# Nanobody substitutions against an acyl carrier protein

The target is the acyl carrier protein of Azohydromonas lata.

Target sequence: MSSAGMQSCGHNEDGVEAGVEEIFREVLMAPALTLEPQMVTGDHERWDSMANVEILLACEARWGIEFRFAEIDAIRSVGDLVRAIRMARSRR

Starting nanobody binder, numbered sequentially rather than by an antibody scheme: QVQLQESGGGSVQPGGSLTLSCAASGYTDGIITRGWFRQAPGKENEGVAAIVTEYGVTTYADSVKGRFTISRDNAKDTVYLRMNSLKPEDTAIYYCASKETLNPRGDNYDYWGQGTQVTVSS

This is the structural model for those sequences.
Amino acid sequence: MSSAGMQSCGHNEDGVEAGVEEIFREVLMAPALTLEPQMVTGDHERWDSMANVEILLACEARWGIEFRFAEIDAIRSVGDLVRAIRMARSRR
Amino acid sequence: QVQLQESGGGSVQPGGSLTLSCAASGYTDGIITRGWFRQAPGKENEGVAAIVTEYGVTTYADSVKGRFTISRDNAKDTVYLRMNSLKPEDTAIYYCASKETLNPRGDNYDYWGQGTQVTVSS
């Protein structure tokens, strides 16, 4: 019997989800906010288009990445943002 | 595939105003960020102002804050630089630039115009 043990844990432990939550709390001035993957722009009153750009820029600074147009255009939700960060990190 | 054309340059006295325009043509759908740069004789190229066009997020060089305003008209694929309280130090060739990435800071722009001269002389 061998335990593979790696199939689901690795990418959830890369700190991206926690880091994104910290950024949202800071930019939206909402220290108690808990993010859910399905949340989209507008679900929080401070999450307008200006805040969205600040969130994206903070993500770029946090992980040393640079989003491309196609990636930004595909981001609809928090889950999409997390995936975009992971994709951009693997390009580096 | 993207062409940028500046206009609106010219000569003014100190304290005067000018508005520069930069029209984009070609494959503009991928452009996210547009900016203005300037180069005075014997000096390095300097970023002046930039805008993330769909979101309206702007940044300015410290030397122009409060005097210059960048804006855009997305329907015309055009950005503007309104320059007030002009000083002789503002004399330069002004270039517009655009890029397909988000961050307005830095000079890693993909497309550049040919430049327009601004001269501020007493």

All structures and outcomes described here are computed predictions, and none has been verified by measurement.

## The binder's three CDR loops

Is changing binder Gly56 to Leu likely to strengthen binding? No, it is probably neutral, and the starting design remains the current lead. That design has no reliably modelled position on the target. The new CDR2 leucine finds no lasting contact, which may be why its added hydrophobic surface brings nothing.

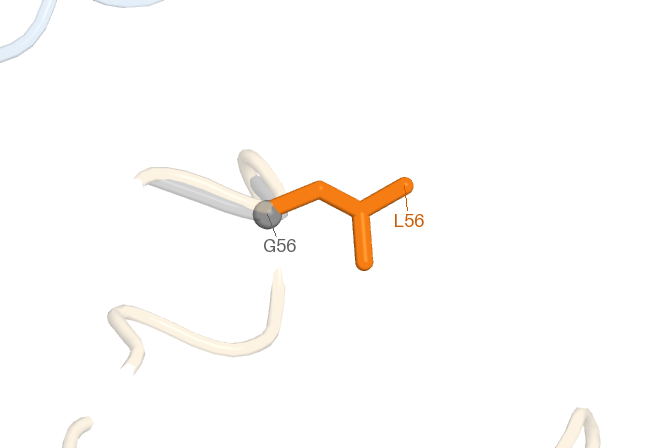
Gly56 to Leu, with the old binder overlaid on the new pose, old residue gray and new orange; target residues, blue in other close-ups, are too distant to appear. Throughout, dashed lines are the polar contacts of just the one model drawn; a bond that most other predictions lack is treated as absent in the text.

If Thr101 to Leu, Leu102 to Tyr and Asn103 to Val were the only differences from the current lead, would binding stay the same? No, it is predicted to decrease. This CDR3 stretch loses two small polar side chains and gains a ring, but neither version docks reliably enough to show why that hurts.

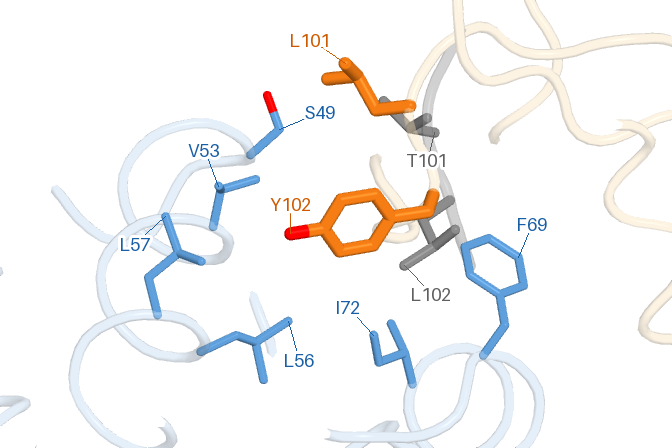
Thr101 to Leu and Leu102 to Tyr, old binder overlaid, near target Val53, Leu56, Leu57 and Phe69.

Does the variant with Ile32 to Gly and Tyr55 to Trp show enhanced affinity? No, its predicted affinity is diminished. It removes a CDR1 side chain and enlarges a CDR2 ring. Its placement stays uncertain, and either substitution could be responsible.

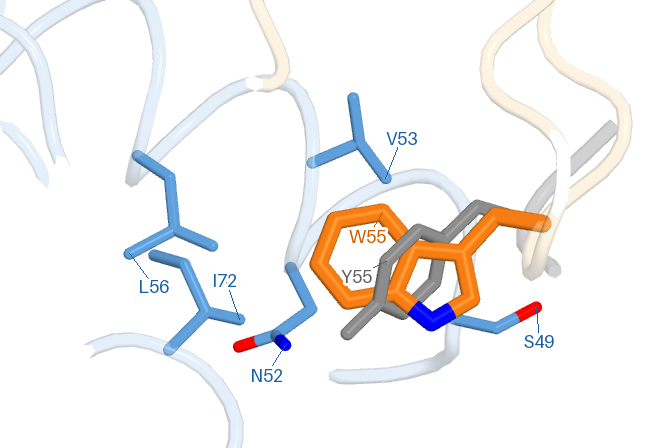
Tyr55 to Trp beside target Ser49, Asn52, Val53, Leu56 and Ile72.

If the current lead acquires Pro104 to Ala and Asn108 to Ala, which way does binding move? Downward, most likely. Proline restrains the backbone, so losing it might loosen CDR3, but there is no dependable pose to check and the two effects cannot be separated.

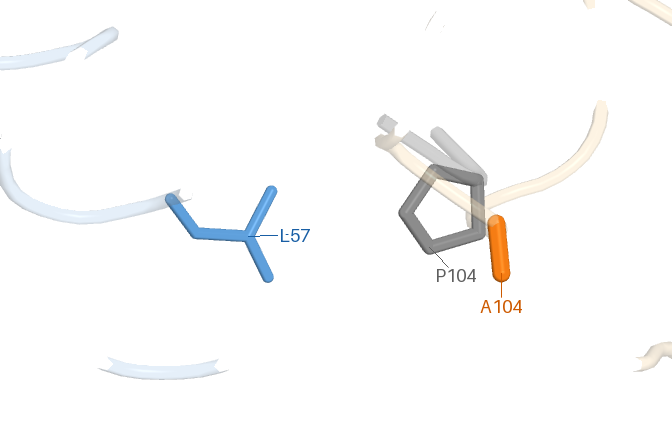
Pro104 to Ala beside target Leu57.

Are binder Ile32 to Trp, Tyr55 to Arg and Thr101 to Ser together positive, negative or null for affinity? Negative, the prediction says. All three loops change at once, with new bulk in CDR1 and a positive charge in CDR2, and no trustworthy contacts emerge to explain the loss.

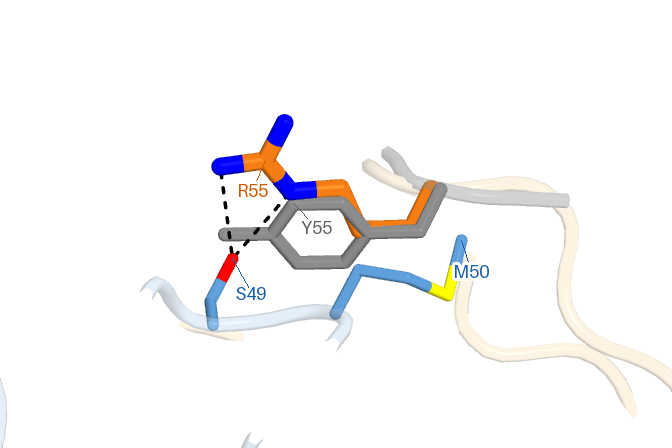
Tyr55 to Arg, old binder overlaid, near target Ser49 and Met50.

Is pairing Thr101 to Val with Asn108 to Ile likely to strengthen binding? No, it is expected to weaken it. Both make the binder's CDR3 more hydrophobic, yet the variant still does not settle on the target. Added hydrophobicity alone seems insufficient.

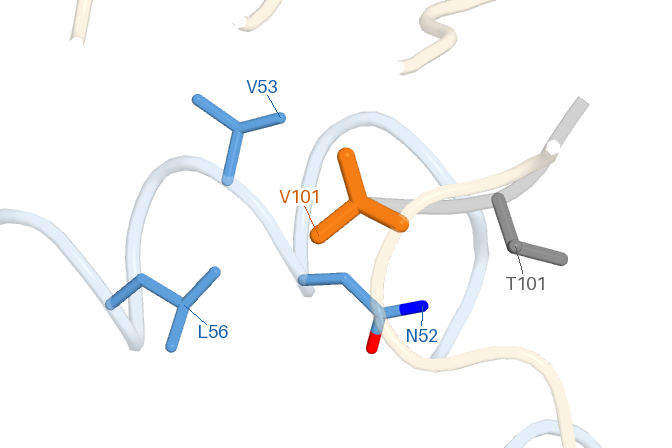
Thr101 to Val, old binder overlaid, near target Asn52, Val53 and Leu56.

Would binding stay the same with Gly30 to Val, Ile32 to Trp and Asn103 to Phe in the binder? No, it is predicted to fall. Every variant so far that replaces Ile32 fares worse, but each carries other substitutions and lacks a clear pose, so the isoleucine's role is only a suspicion.

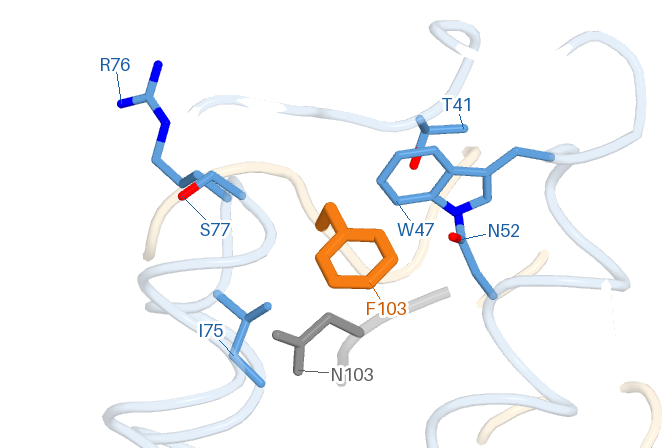
Asn103 to Phe, old binder overlaid, near target Trp47, Asn52, Ile75 and Arg76.

Does the Asp29 to Glu variant show higher affinity than the current lead? No, the computed affinity is comparable, and the variant is set aside. The CDR1 side chain keeps its charge and grows by one carbon, leaving the docking as uncertain as before.

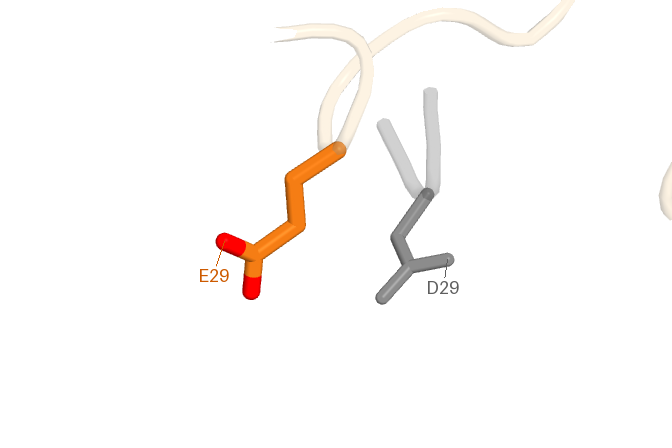
Asp29 to Glu, with no target residue near enough to draw.

Which way would binding move if binder Pro104 changed to Lys? Downward, by prediction. This time the proline is replaced alone. Both alanine and lysine appear in poorer variants, which would fit a role for its rigid ring in shaping CDR3, though no reliable contacts confirm this.

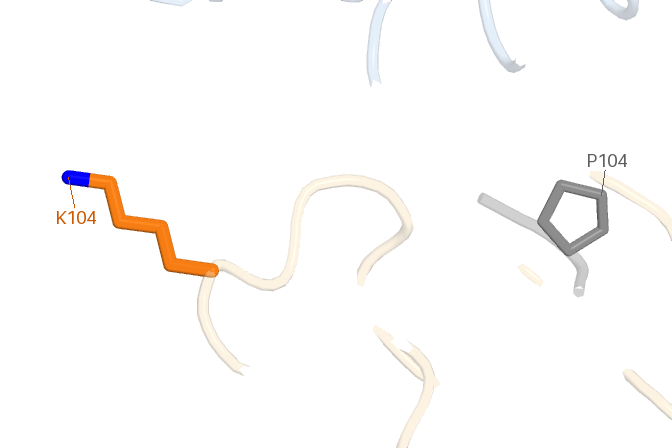
Pro104 to Lys, old binder overlaid, with no target residue in range.

Is binder Gly30 to Ile positive, negative or null for predicted affinity? Null, most likely, so glycine stays. CDR1 appears to tolerate a branched side chain here, but the binder's position remains unresolved.

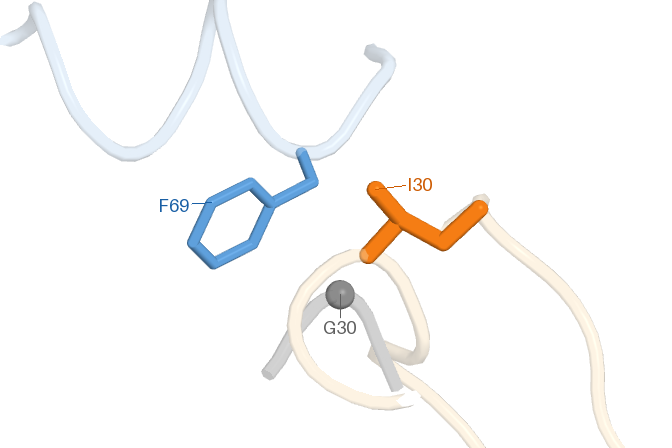
Gly30 to Ile beside target Phe69.

Is binder Leu102 to Tyr, on its own, likely to strengthen binding? No, it is predicted to weaken it, as did the earlier triple substitution containing it. The larger, more polar ring may suit this CDR3 position less well than leucine, although neither pose is firm enough to tell.

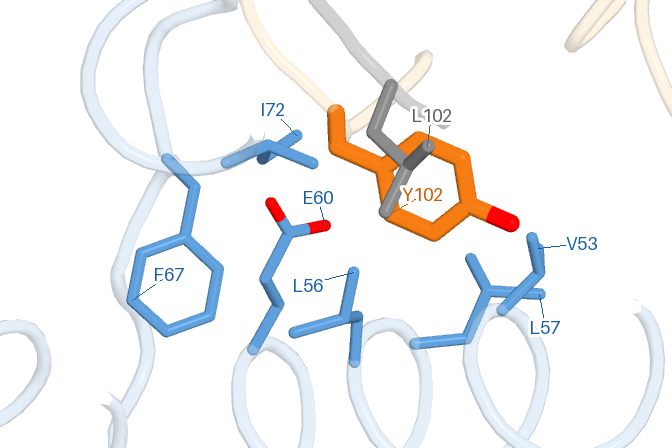
Leu102 to Tyr among target Val53, Leu56, Leu57, Glu60, Phe67 and Ile72.

## CDR2, CDR3 and the target's helices

If Val57 to Ser were the only difference from the current lead, would binding stay the same? No, it is predicted to increase, and this variant becomes the current lead. The binder now takes a defined position, with its CDR2 Ser57 resting against the target's helical residues Ser49 and Val53. A small hydroxyl-bearing side chain plausibly fits beside the polar target serine better than branched, nonpolar valine does.

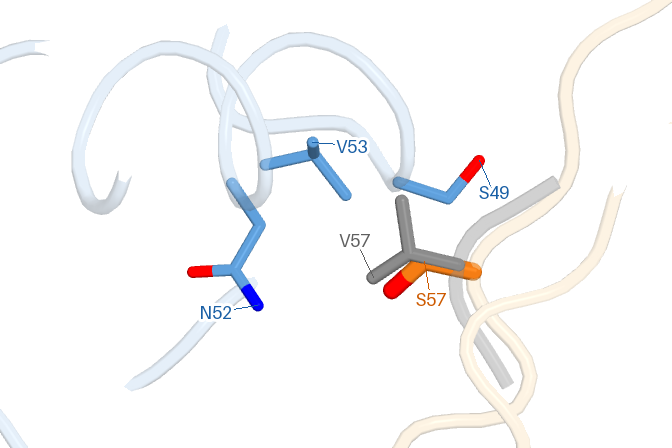
Val57 to Ser, old binder overlaid, near target Ser49, Asn52 and Val53.

Does the variant adding binder Glu54 to Leu and Arg105 to Tyr show enhanced affinity? Yes, predicted affinity is enhanced, and both substitutions are carried forward. Binder Glu54 lies against target Phe69 but also near target Asp73, another negative charge. Leucine removes that likely repulsion and nestles against target Phe69, Ile72 and Asp73.

In CDR3, Arg105 only grazes target Met50, Glu54 and Leu57, whereas tyrosine hydrogen-bonds to the target's Glu54 and leans on its Leu57. Binder Tyr55 also gains contact with target Asn52. Both substitutions look useful, but their shares of the gain are unknown.

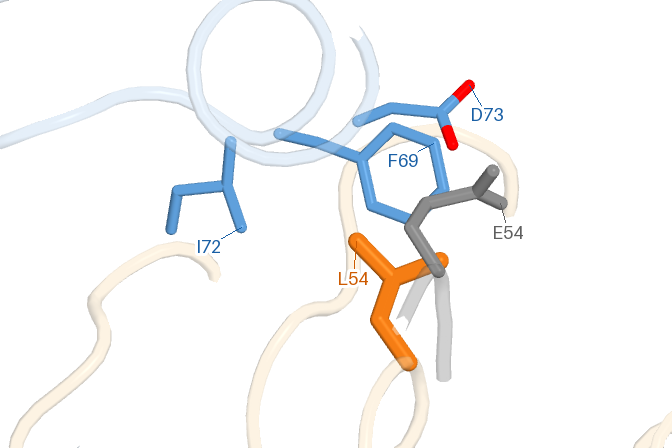
Binder Glu54 to Leu beside target Phe69, Ile72 and Asp73.

## The rim of the interface

If the current lead acquires Asp29 to Glu, Gly30 to Asn and Asn108 to Asp, which way does modelled binding move? Upward, most likely, and all three are kept. Binder positions 29 and 30 merely brush target Phe69 before and after, and position 108 has no persistent partner either way, so the contacts do not explain the gain. Asp29 to Glu looks neutral alone, but that comparison is in the starting design.

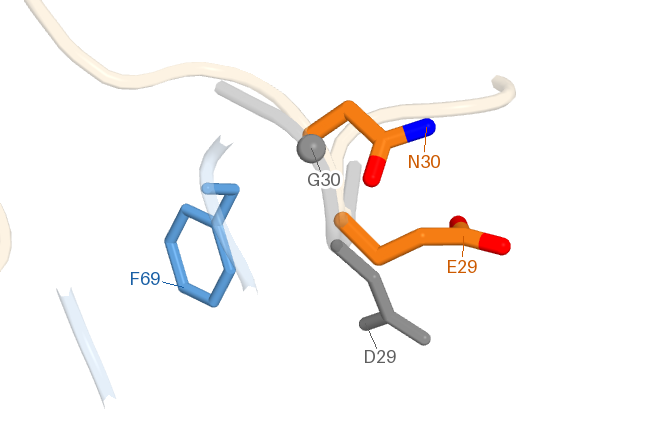
Asp29 to Glu and Gly30 to Asn beside target Phe69.

## Around target Ile72

Is binder Tyr55 to Val positive, negative or null for affinity? Strongly negative, by prediction. The tyrosine spans target Asn52, Val53, Leu56 and Ile72, while the shorter valine reaches only Val53. Binder Ser57 also loses its contact with target Met50, and binder Tyr105 its contact with target Leu57, suggesting that the ring helps seat the wider interface.

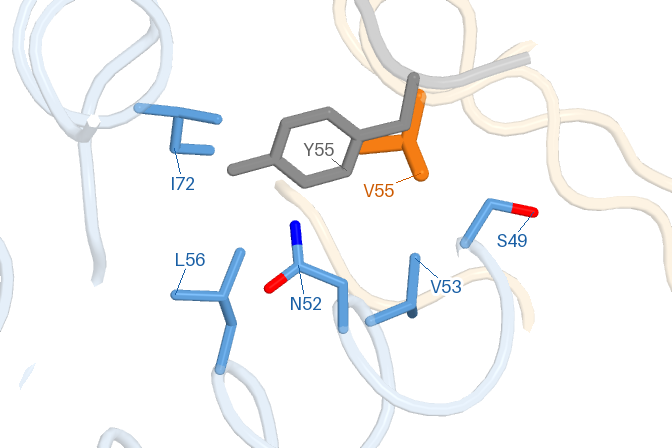
Tyr55 to Val among target Ser49, Asn52, Val53, Leu56 and Ile72.

Is binder Tyr55 to Gln likely to strengthen binding? No, it is expected to weaken it greatly. Glutamine is longer than valine, yet only skims target Ser49, Asn52 and Ile72. Neither a small hydrophobic group nor a flexible polar one seems able to replace the broad ring, so Tyr55 stays.

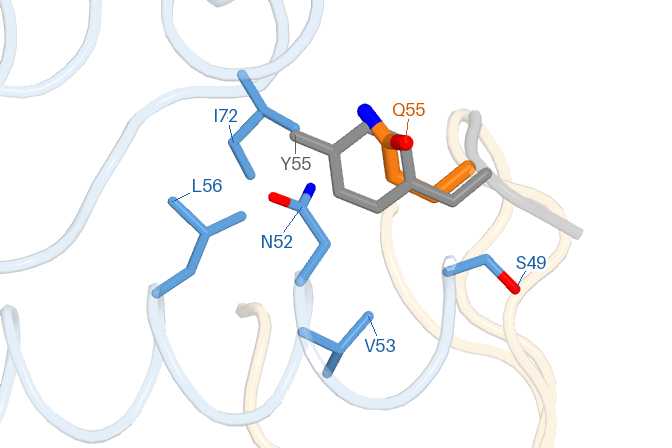
Tyr55 to Gln among target Ser49, Asn52, Val53, Leu56 and Ile72.

With Ile32 to Leu as the only change to the current lead, would binding stay the same? No, it is predicted to decrease. Isoleucine sits against target Arg68, Phe69 and Ile72, and leucine keeps only the last two. The side chains are isomers, so the position of the branch probably matters, and isoleucine is retained.

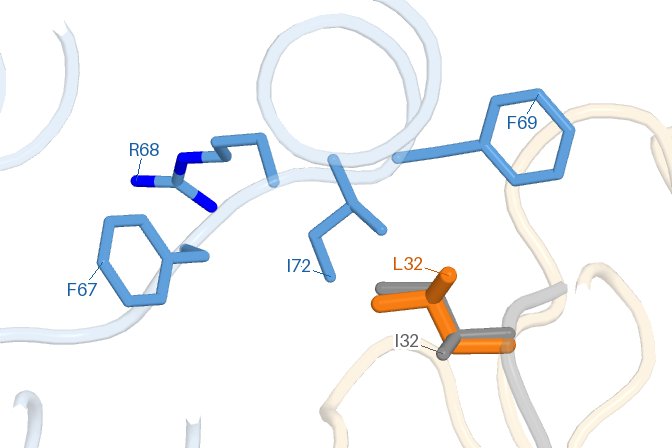
Ile32 to Leu beside target Phe67, Arg68, Phe69 and Ile72.

## CDR3 beside binder Tyr105

Does the Gly106 to Ser variant show enhanced affinity over the current lead? Yes, its computed affinity is higher, and it takes the lead. Neither residue holds a steady contact with the target. Serine allows fewer backbone shapes than glycine and might steady the loop, but that is only an inference.

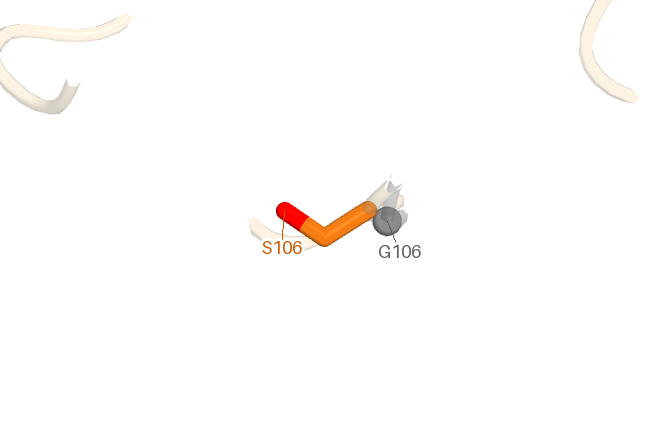
Gly106 to Ser, with no target residue near enough to draw.

## The whole interface

The best design overall carries Asp29 to Glu, Gly30 to Asn, Glu54 to Leu, Val57 to Ser, Arg105 to Tyr, Gly106 to Ser and Asn108 to Asp. It is predicted to bind far better than the starting design, through a confidently modelled interface.

Its sequence: QVQLQESGGGSVQPGGSLTLSCAASGYTENIITRGWFRQAPGKENEGVAAIVTLYGSTTYADSVKGRFTISRDNAKDTVYLRMNSLKPEDTAIYYCASKETLNPYSDDYDYWGQGTQVTVSS

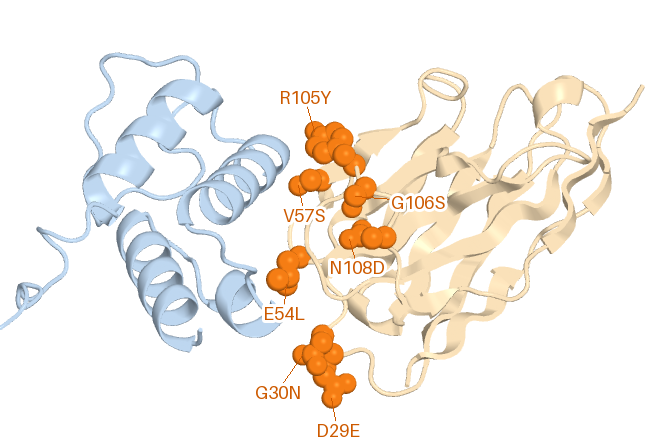
The final complex, with the target pale blue, the binder pale orange and side chains that differ from the start as orange spheres.

What does this target want from a binder? The predictions favor close, largely hydrophobic packing on its helices, supplemented by hydrogen bonds. In CDR2, that means the Tyr55 ring across target Asn52, Val53, Leu56 and Ile72, with binder Val52 also against target Val53. They also favor an uncharged Leu54 near target Phe69 and Asp73, and a small, polar Ser57, which in the final model touches target Met50 and hydrogen-bonds to the backbone of target Ser49.

In CDR1, the favored shape is that of Ile32, against target Arg68, Phe69 and Ile72. In CDR3, aliphatic Leu102 covers target Leu56 and Leu57, rigid Pro104 meets target Val53, and aromatic Tyr105 lies on target Met50 and Leu57 while hydrogen-bonding to target Glu54. Binder Thr101 and Asn103 touch target Glu66 and Leu57 respectively, though neither is varied alone.

The predictions argue against giving up the ring at binder position 55, shifting the branch at 32, or placing tyrosine at 102 or lysine at 104, and probably against a negative charge beside target Asp73.